The target was the transcription factor zinc-finger domain-containing protein.

Target sequence: MPKDIAREREDEWFVRHERELLEKIRRERQKRLQEQLQRETQEELERLRQLHWMKCPKCGHDMEAVTLEGIEVDRCTSCEGIYFDRGELETLLLQKQKRRGFFRRLMGLES

Starting nanobody sequence: QVQLQESGGGLVQPGGSLRLSCAASGTTLKNNNLGWYRQAPGKERELVASIFRRGSTVYAESVEGRFTISRDNVKNTLYLQMNSLKPEDTAMYYCRDWYTDSWGQGTQVTVSS

Predicted structure:
């Protein structure tokens, strides 16, 4: 019965091969969707940055650069709120430590 | 993907100089606040220099007058020029982009007496 055996092997190969192809297609589609989602997220974050650049987070009016203890920070031109970008507050604290250290050395309290 | 890659560390004698570099990819440093930190063995990581997006700079007291932070917007690279090095400057040095909250891997600076 060569015909029945040949058909049975052909059917098994086709089913296994078809499943492998479908799984490969599914994996590729999943990968492409994830990459597209990440790219769209990055594009949306940049769009939001541009849209809100130098706008007050409380009232929406323009922000302006001002100097606070030698550190450039943003101040709202309307409500006068101060906005610290990341790093500015840490640097302000560094400046205060320098002045405290200088004063203490001048007064002979610490080296 | 934002990546910061430090280089320029090494072994140097007291009084010597090194220039650290931090090359950035996946972000543009031009409008970002940036900093150099260091961590000596057994100590907390500490901020040693800042450069703000508008170009102003601030330094820790321990390095002021000896270290200079700068930014090359064409090369998209942050620098730390370290002069008059002391054994106390021995540490792992890290660059940070505050806008993206990204860190470099660190570069070792060793000042041996």
């Amino acid at each position: 019965m060569p015909k029945d055996i040949a058909r049975e092997r052909e059917d098994e190969w086709f089913v296994r091969h078809e499943r492998e192809l479908l799984e490969k297609i599914r994996r590729e589609r999943q990968k492409r969707l994830q990459e597209q989602l990440q790219r769209e997220t990055q594009e949306e974050l940049e769009r939001l940055r541009q849209l809100h650049w130098m706008k007050c987070p409380k009232c929406g009016h323009d922000m302006e650069a001002v100097t606070l203890e030698g550190i450039e920070v943003d101040r709202c031109t309307s409500c006068e709120g101060i906005y610290f970008d990341r790093g500015e507050l840490e640097t302000l604290l560094l400046q205060k430590q320098k002045r405290r250290g200088f004063f203490r050395r001048l007064m002979g309290l610490e080296s | 993907q934002v990546q910061l890659q430090e280089s320029g560390g090494g072994l140097v004698q007291p009084g010597g100089s090194l220039r650290l570099s931090c090359a950035a990819s996946g972000t543009t440093l031009k409008n970002n606040n940036l900093g150099w930190y260091r961590q000596a063995p057994g100590k907390e990581r500490e901020l040693v220099a800042s450069i703000f997006r508008r170009g102003s700079t601030v330094y820790a007291e321990s390095v002021e007058g000896r270290f200079t932070i700068s930014r090359d917007n064409v090369k998209n690279t942050l620098y730390l020029q370290m002069n008059s090095l002391k054994p106390e400057d021995t540490a792992m040095y890290y660059c940070r982009d505050w806008y993206t909250d990204s860190w470099g891997q660190g570069t070792q600076v060793t000042v041996s007496s």

All structures here were computed, and every effect on binding is a prediction rather than a measurement.

## Round 1: Ser50Asn

The binder's Ser50, in the CDR2 loop, hydrogen-bonded to the target's Thr91 and rested against it. Changing it to asparagine was predicted to diminish binding sharply, so the starting design remained the baseline. The variant could not be placed reliably on the target. Asparagine can also form hydrogen bonds, but it is larger and may not have fitted at such close range.

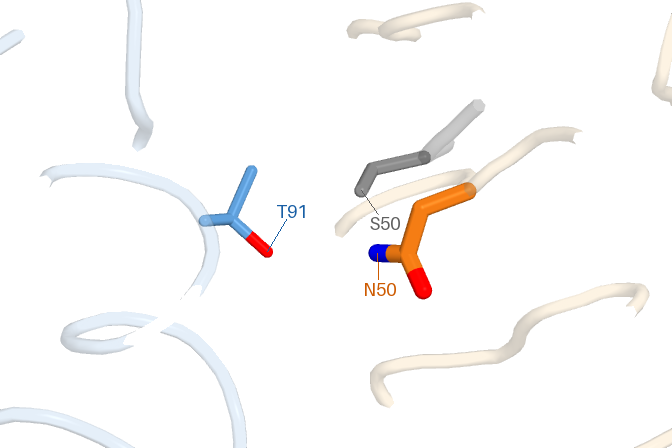
Ser50Asn beside target Thr91, with the old side chain in gray, the new one in orange and the target's residues in blue. The close-ups each come from a single predicted structure, whose polar contacts are dashed; the text counts only contacts that most of the models share.

## Round 2: Asn31Ser

In CDR1, the binder's Asn31 only grazed target Arg49 and Trp53. Serine left predicted binding essentially unchanged and was not adopted. It still brushed Arg49, and the exchange probably mattered little because the original contacts were so light.

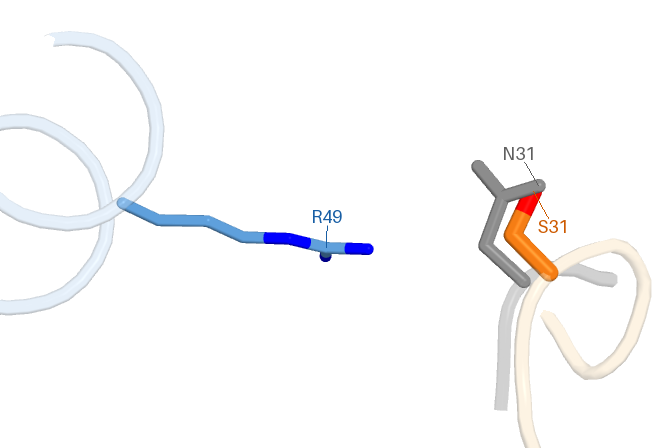
Asn31Ser near target Arg49.

## Round 3: Phe52Trp

The ring of binder Phe52, in CDR2, lay against target Ile71, Glu88 and Thr91. Enlarging it to tryptophan was predicted to diminish binding, and phenylalanine stayed. No dependable model of the complex emerged, although a plausible explanation is that the double ring was too broad for the space among these residues.

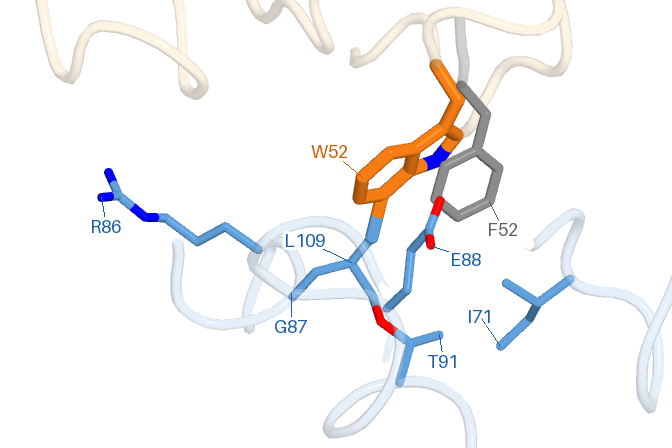
Phe52Trp with target residues including Ile71, Glu88 and Thr91.

## Round 4: Tyr99Leu

In CDR3, the binder's Tyr99 leaned on target Arg49 and made a backbone hydrogen bond to target Arg86. With leucine there, predicted binding diminished, so the baseline held. The new contacts were uncertain. A flat aromatic ring can lie along an arginine side chain, and branched leucine may have been a poor substitute.

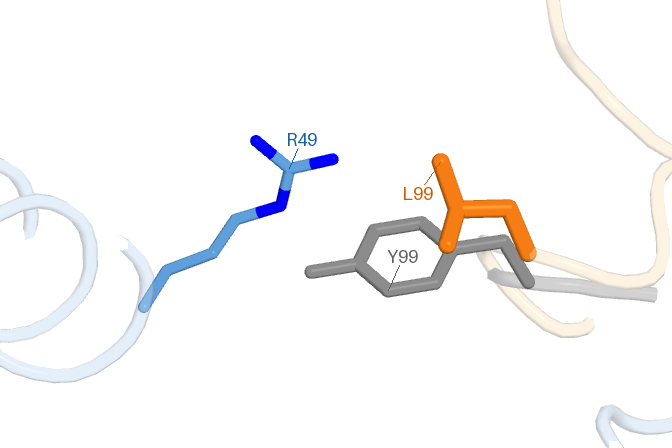
Tyr99Leu next to target Arg49.

## Round 5: Asn33Thr+Phe52Tyr

The binder's Asn33, in CDR1, hydrogen-bonded to target Glu88, which binder Phe52 also touched along with target Ile71 and Thr91. Together, the mutations were predicted to diminish binding greatly, and both were dropped. The variant had no trustworthy docked position. Both changes could have disturbed the fit around Glu88, but their effects could not be separated.

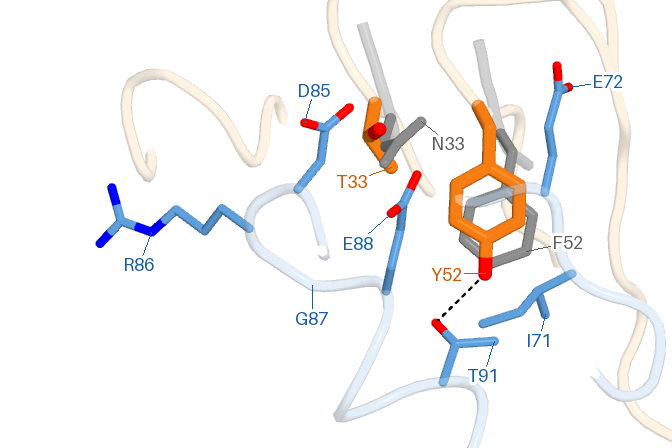
Asn33Thr+Phe52Tyr with target residues including Ile71, Arg86, Glu88 and Thr91.

## Round 6: Ser56His+Trp98Asn

Ser56, in the binder's CDR2, had no lasting contact with the target. Trp98, in its CDR3, covered target Arg86 and Gly87 and made a backbone hydrogen bond to Arg86. This pair of mutations was predicted to diminish binding and was set aside. How the variant sat on the target was unclear. Losing tryptophan's broad surface is a reasonable explanation, though the histidine may also have contributed.

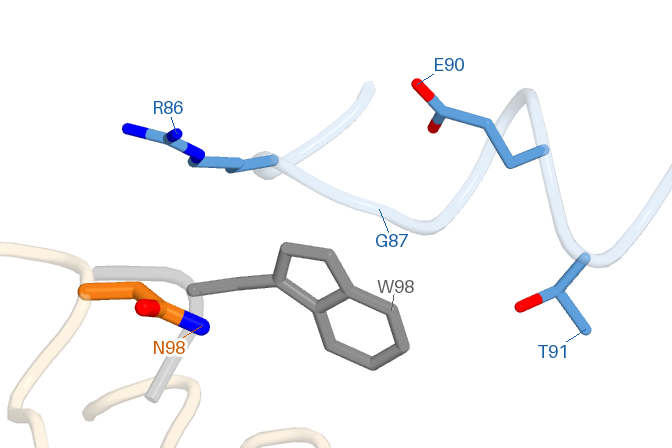
Trp98Asn with target Arg86, Gly87, Glu90 and Thr91.

## Round 7: Arg54Phe+Ser56Arg

The binder's Arg54, in CDR2, formed a salt bridge with target Asp74 and lay against Ala65 and Glu72, while binder Ser56 had no steady partner. The double mutation was predicted to boost binding and became the baseline.

Phe54 gave up the salt bridge, kept the packing and added a backbone hydrogen bond to target Glu72. Arg56 hydrogen-bonded to target Thr67 and reached across Ile71 and Glu72, and binder Phe52 also gained contact with Glu72. Fuller coverage of these target strands probably outweighed the lost charge pair, although neither mutation was tested alone.

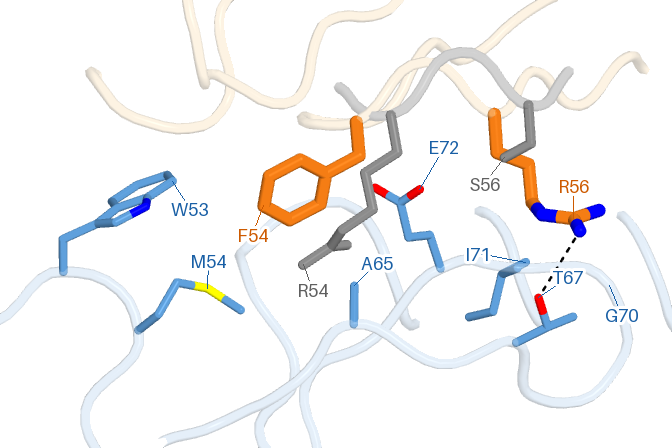
Arg54Phe+Ser56Arg with target residues including Ala65, Thr67, Ile71 and Glu72.

## Round 8: Val58Ile

Val58, in the binder's CDR2, sat against Thr91 and Gln95 on a target helix. Isoleucine adds just one carbon, yet it was predicted to diminish binding severely and was not kept. The complex could no longer be modeled with confidence. The size of the loss suggested that there was little spare room beside the helix.

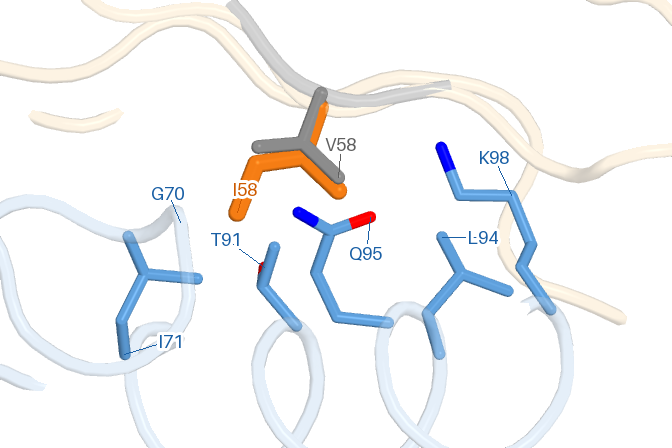
Val58Ile laid onto the earlier design's pose, with target residues including Thr91, Leu94 and Gln95.

## Round 9: Val58Ala

The same binder valine, still against target Thr91 and Gln95, was next changed to alanine. This mutation was predicted to boost binding and was carried forward.

Ala58 only skimmed target Gly70, Thr91 and Gln95. Elsewhere, binder Tyr59 lost its backbone hydrogen bond to target Lys98, and binder Glu61 lost a salt bridge with target Arg105. The contacts therefore did not explain the gain. Taken with the isoleucine result, it may have reflected relief of crowding.

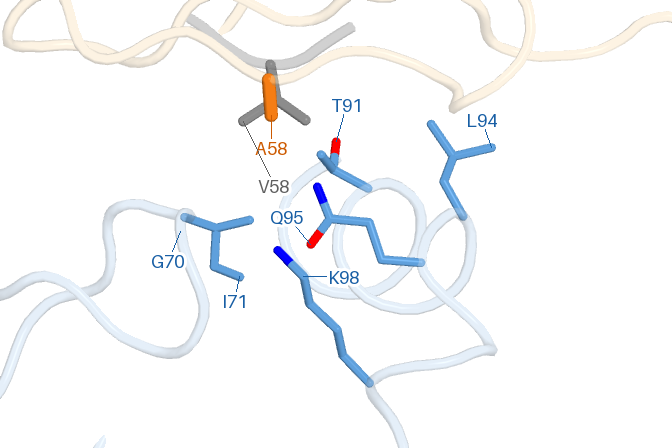
Val58Ala with target residues including Gly70, Thr91 and Gln95.

## Round 10: Arg56Asn

The binder's Arg56 hydrogen-bonded to target Thr67 and stretched over Thr67, Ile71 and Glu72. Asparagine made no appreciable difference to predicted binding, so arginine remained. Asn56 lost the packing but hydrogen-bonded to both Thr67 and Glu72, apparently a fair trade. A positive charge thus seemed unnecessary at this position.

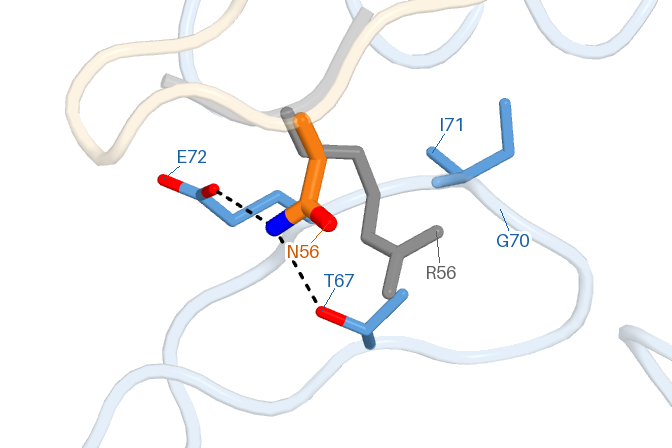
Arg56Asn with target Thr67, Gly70, Ile71 and Glu72.

## Round 11: Phe52Leu

By now the binder's Phe52 touched target Ile71, Glu72, Glu88 and Thr91. Predicted binding diminished steeply with leucine, and the baseline was retained.

Leu52 kept these contacts except the one to Glu72. In CDR1, binder Asn31 and Asn32 lost their hydrogen bonds to target Arg49, and Asn31 also lost contact with target Trp53. Since tryptophan had also fared poorly, phenylalanine's particular size and shape may have helped seat both loops.

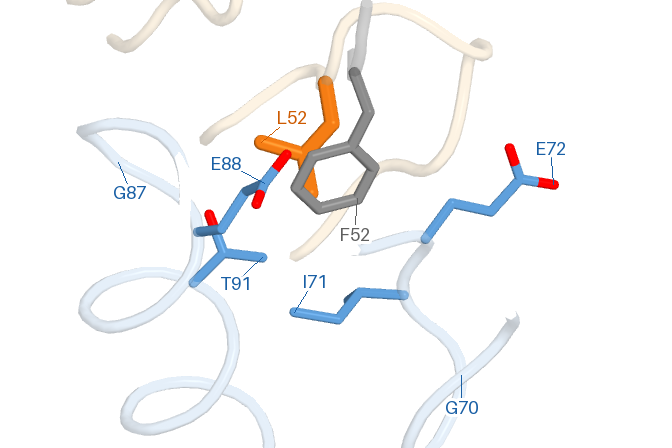
Phe52Leu with target residues including Ile71, Glu72, Glu88 and Thr91.

## Round 12: Arg53Lys

Arg53, in the binder's CDR2, formed salt bridges with target Asp74 and Asp85 and a backbone hydrogen bond to Glu72. The switch to lysine was predicted to boost binding, and it joined the baseline.

Lys53 preserved those interactions, added a salt bridge with target Glu88 and rested against target Trp53. Its compact charged tip probably fitted among the clustered acidic side chains better than arginine's wide, flat end.

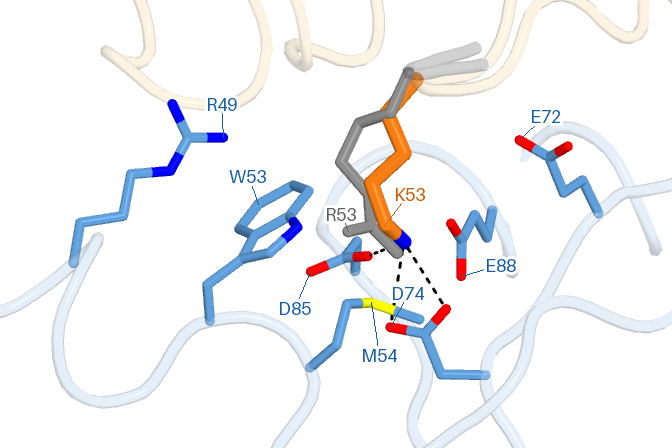
Arg53Lys with target residues including Trp53, Asp74, Asp85 and Glu88.

## Round 13: Phe54Trp+Arg56Lys

The binder's Phe54 contacted target Trp53, Met54, Ala65 and Glu72, with a backbone hydrogen bond to the last. Binder Arg56 lay across target Thr67, Ile71 and Glu72. The combined change was predicted to diminish binding and was discarded.

Trp54 kept the same partners, but Lys56 touched target Gly70 in place of Thr67, and binder Lys53 lost its backbone hydrogen bond to Glu72. Either mutation might have nudged CDR2 out of its preferred position.

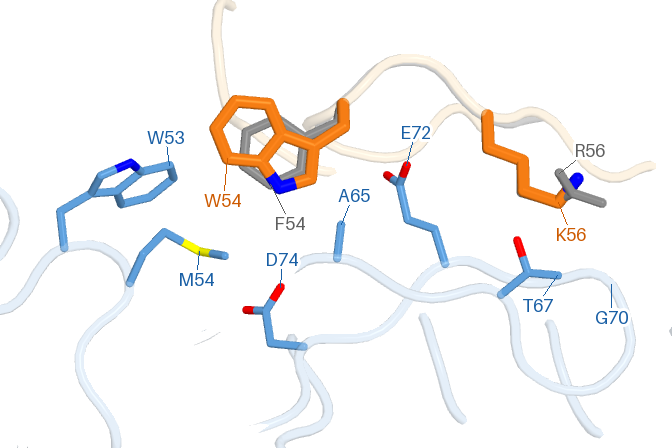
Phe54Trp+Arg56Lys with target residues including Trp53, Met54, Thr67, Gly70 and Glu72.

## Round 14: Asn33Phe+Phe54Trp

The binder's Asn33 hydrogen-bonded to target Glu88 and the backbone of Arg86, while binder Phe54 covered target Trp53, Met54, Ala65 and Glu72. Enlarging both was predicted to diminish binding greatly, leaving the baseline as it was. No reliable arrangement of the complex was found. A phenylalanine side chain cannot replace asparagine's hydrogen bonds, which made position 33 a likely cause, but the tryptophan could not be ruled out.

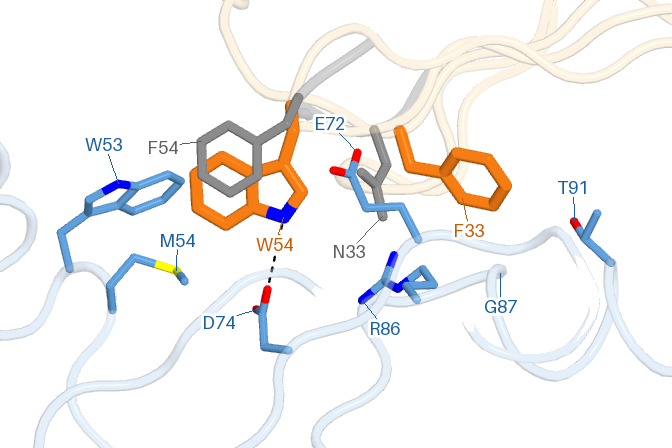
Asn33Phe+Phe54Trp with target residues including Trp53, Met54, Glu72 and Arg86.

## Round 15: Asn33Ile

This time binder Asn33, with its hydrogen bonds to target Arg86 and Glu88, was changed alone. Isoleucine was predicted to diminish binding markedly and was rejected. Its contacts could not be established, but a nonpolar side chain would presumably have left those target groups without a partner. Every variant that replaced this asparagine fared badly, including the one with polar threonine, so geometry may have mattered as well as polarity.

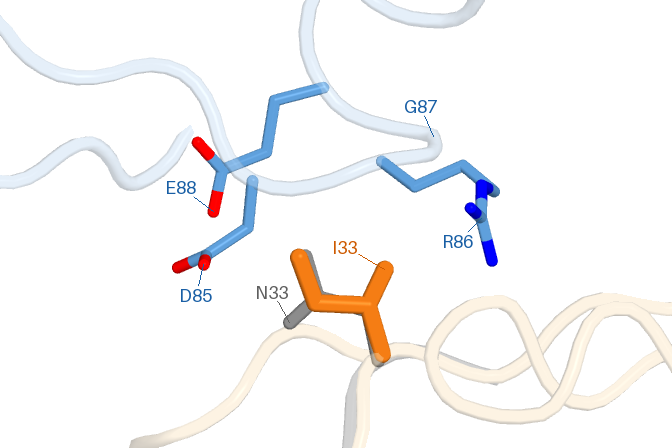
Asn33Ile laid onto the earlier design's pose, with target Asp85, Arg86, Gly87 and Glu88.

## Round 16: Asn31Tyr+Phe54Ser

The binder's Asn31 now made a backbone hydrogen bond to target Arg49 and touched target Trp53. Binder Phe54 shared Trp53 and also covered target Met54, Ala65 and Glu72. The two mutations were predicted to diminish binding, and neither was kept.

Tyr31 retained asparagine's contacts, whereas Ser54 hydrogen-bonded to Glu72 but lost the ring's packing. Binder Tyr37 lost contact with target Glu90, which gained a salt bridge with binder Arg96. Binder Asn33 traded its bond to target Arg86 for one to Asp85, and binder Lys53 reached target Met54. The missing ring may have driven the loss, though so much rearrangement left the cause uncertain.

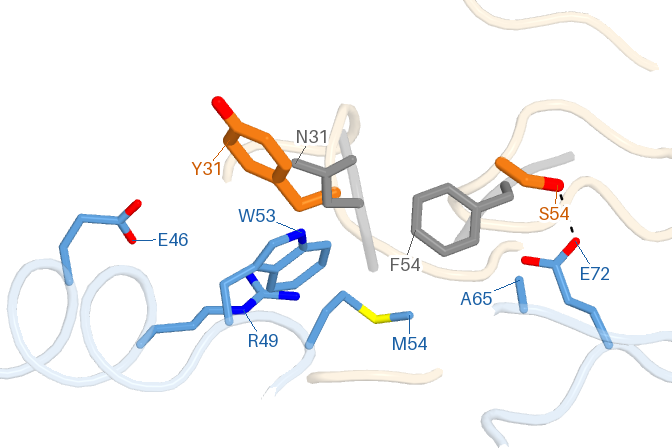
Asn31Tyr+Phe54Ser with target residues including Arg49, Trp53, Met54, Ala65 and Glu72.

## Round 17: Lys53Asn

The binder's Lys53 paired with target Asp74, Asp85 and Glu88, touched Trp53 and made a backbone hydrogen bond to Glu72. With asparagine, predicted binding diminished sharply, so lysine stayed. The variant's placement was unreliable. A short, neutral side chain probably could neither reach the acidic cluster nor offset its charge.

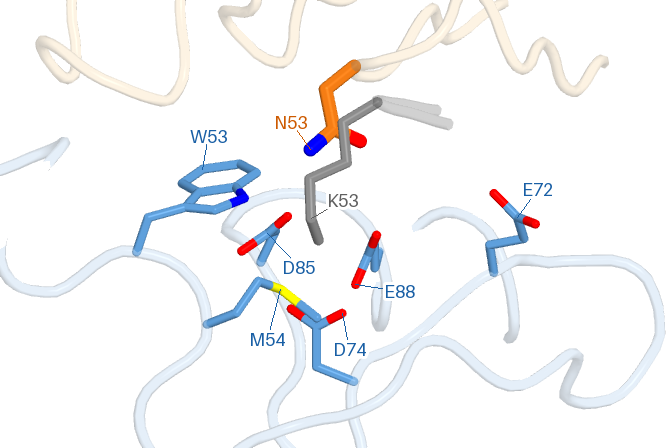
Lys53Asn with target residues including Asp74, Asp85 and Glu88.

## Round 18: Asn32Leu

Asn32, in the binder's CDR1, hydrogen-bonded to target Arg49. Leucine was predicted to diminish binding by a wide margin and was not adopted. The modeled complex was too uncertain to interpret. Leucine is close to asparagine in shape but lacks its polar amide, so loss of the hydrogen bond is a plausible cause.

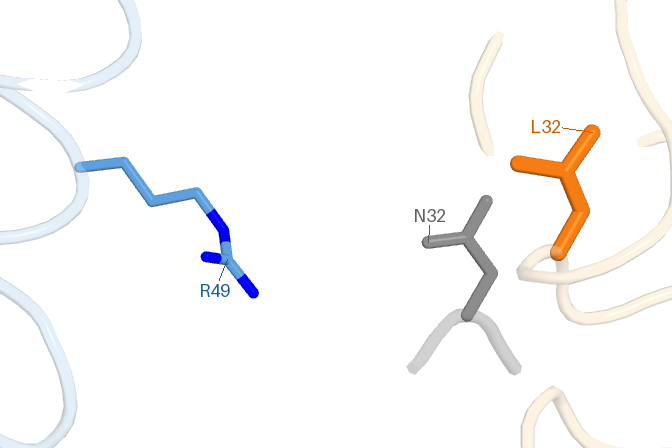
Asn32Leu beside target Arg49.

## The final design

The best design was the baseline reached in round 12, carrying Arg53Lys+Arg54Phe+Ser56Arg+Val58Ala, all in CDR2. It was predicted to bind far better than the starting nanobody, and its interface was modeled with moderate confidence.

Final sequence: QVQLQESGGGLVQPGGSLRLSCAASGTTLKNNNLGWYRQAPGKERELVASIFKFGRTAYAESVEGRFTISRDNVKNTLYLQMNSLKPEDTAMYYCRDWYTDSWGQGTQVTVSS

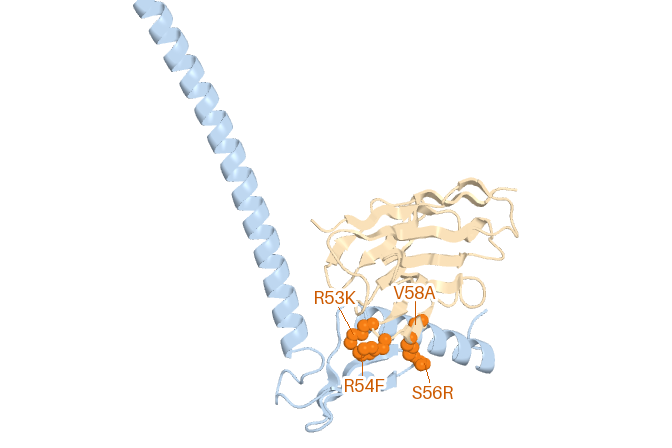
The whole final complex, with the target in pale blue, the binder in pale orange and the side chains that differ from the start as orange spheres.

## What the target wants from a binder

The predictions favored a closely fitted CDR2. At binder position 53, lysine best suited the acidic cluster of target Asp74, Asp85 and Glu88. Phenylalanine was preferred at 52, against target Ile71 and Thr91, and the best designs also had it at 54, over target Trp53, Met54 and Ala65, although that position was never changed alone. Position 56 accepted either arginine or asparagine near target Thr67 and Glu72. Facing the target helix, small side chains did best: serine at 50 and alanine at 58.

Outside CDR2, the predictions favored keeping binder Asn32 and Asn33 for their hydrogen bonds to target Arg49, Arg86 and Glu88. They also favored aromatic Tyr99 and, less certainly, Trp98 in the binder's CDR3. The changes they disfavored were added bulk at binder positions 50 and 58, a larger ring or a leucine at 52, loss of the positive charge at 53, and nonpolar side chains at 32 and 33.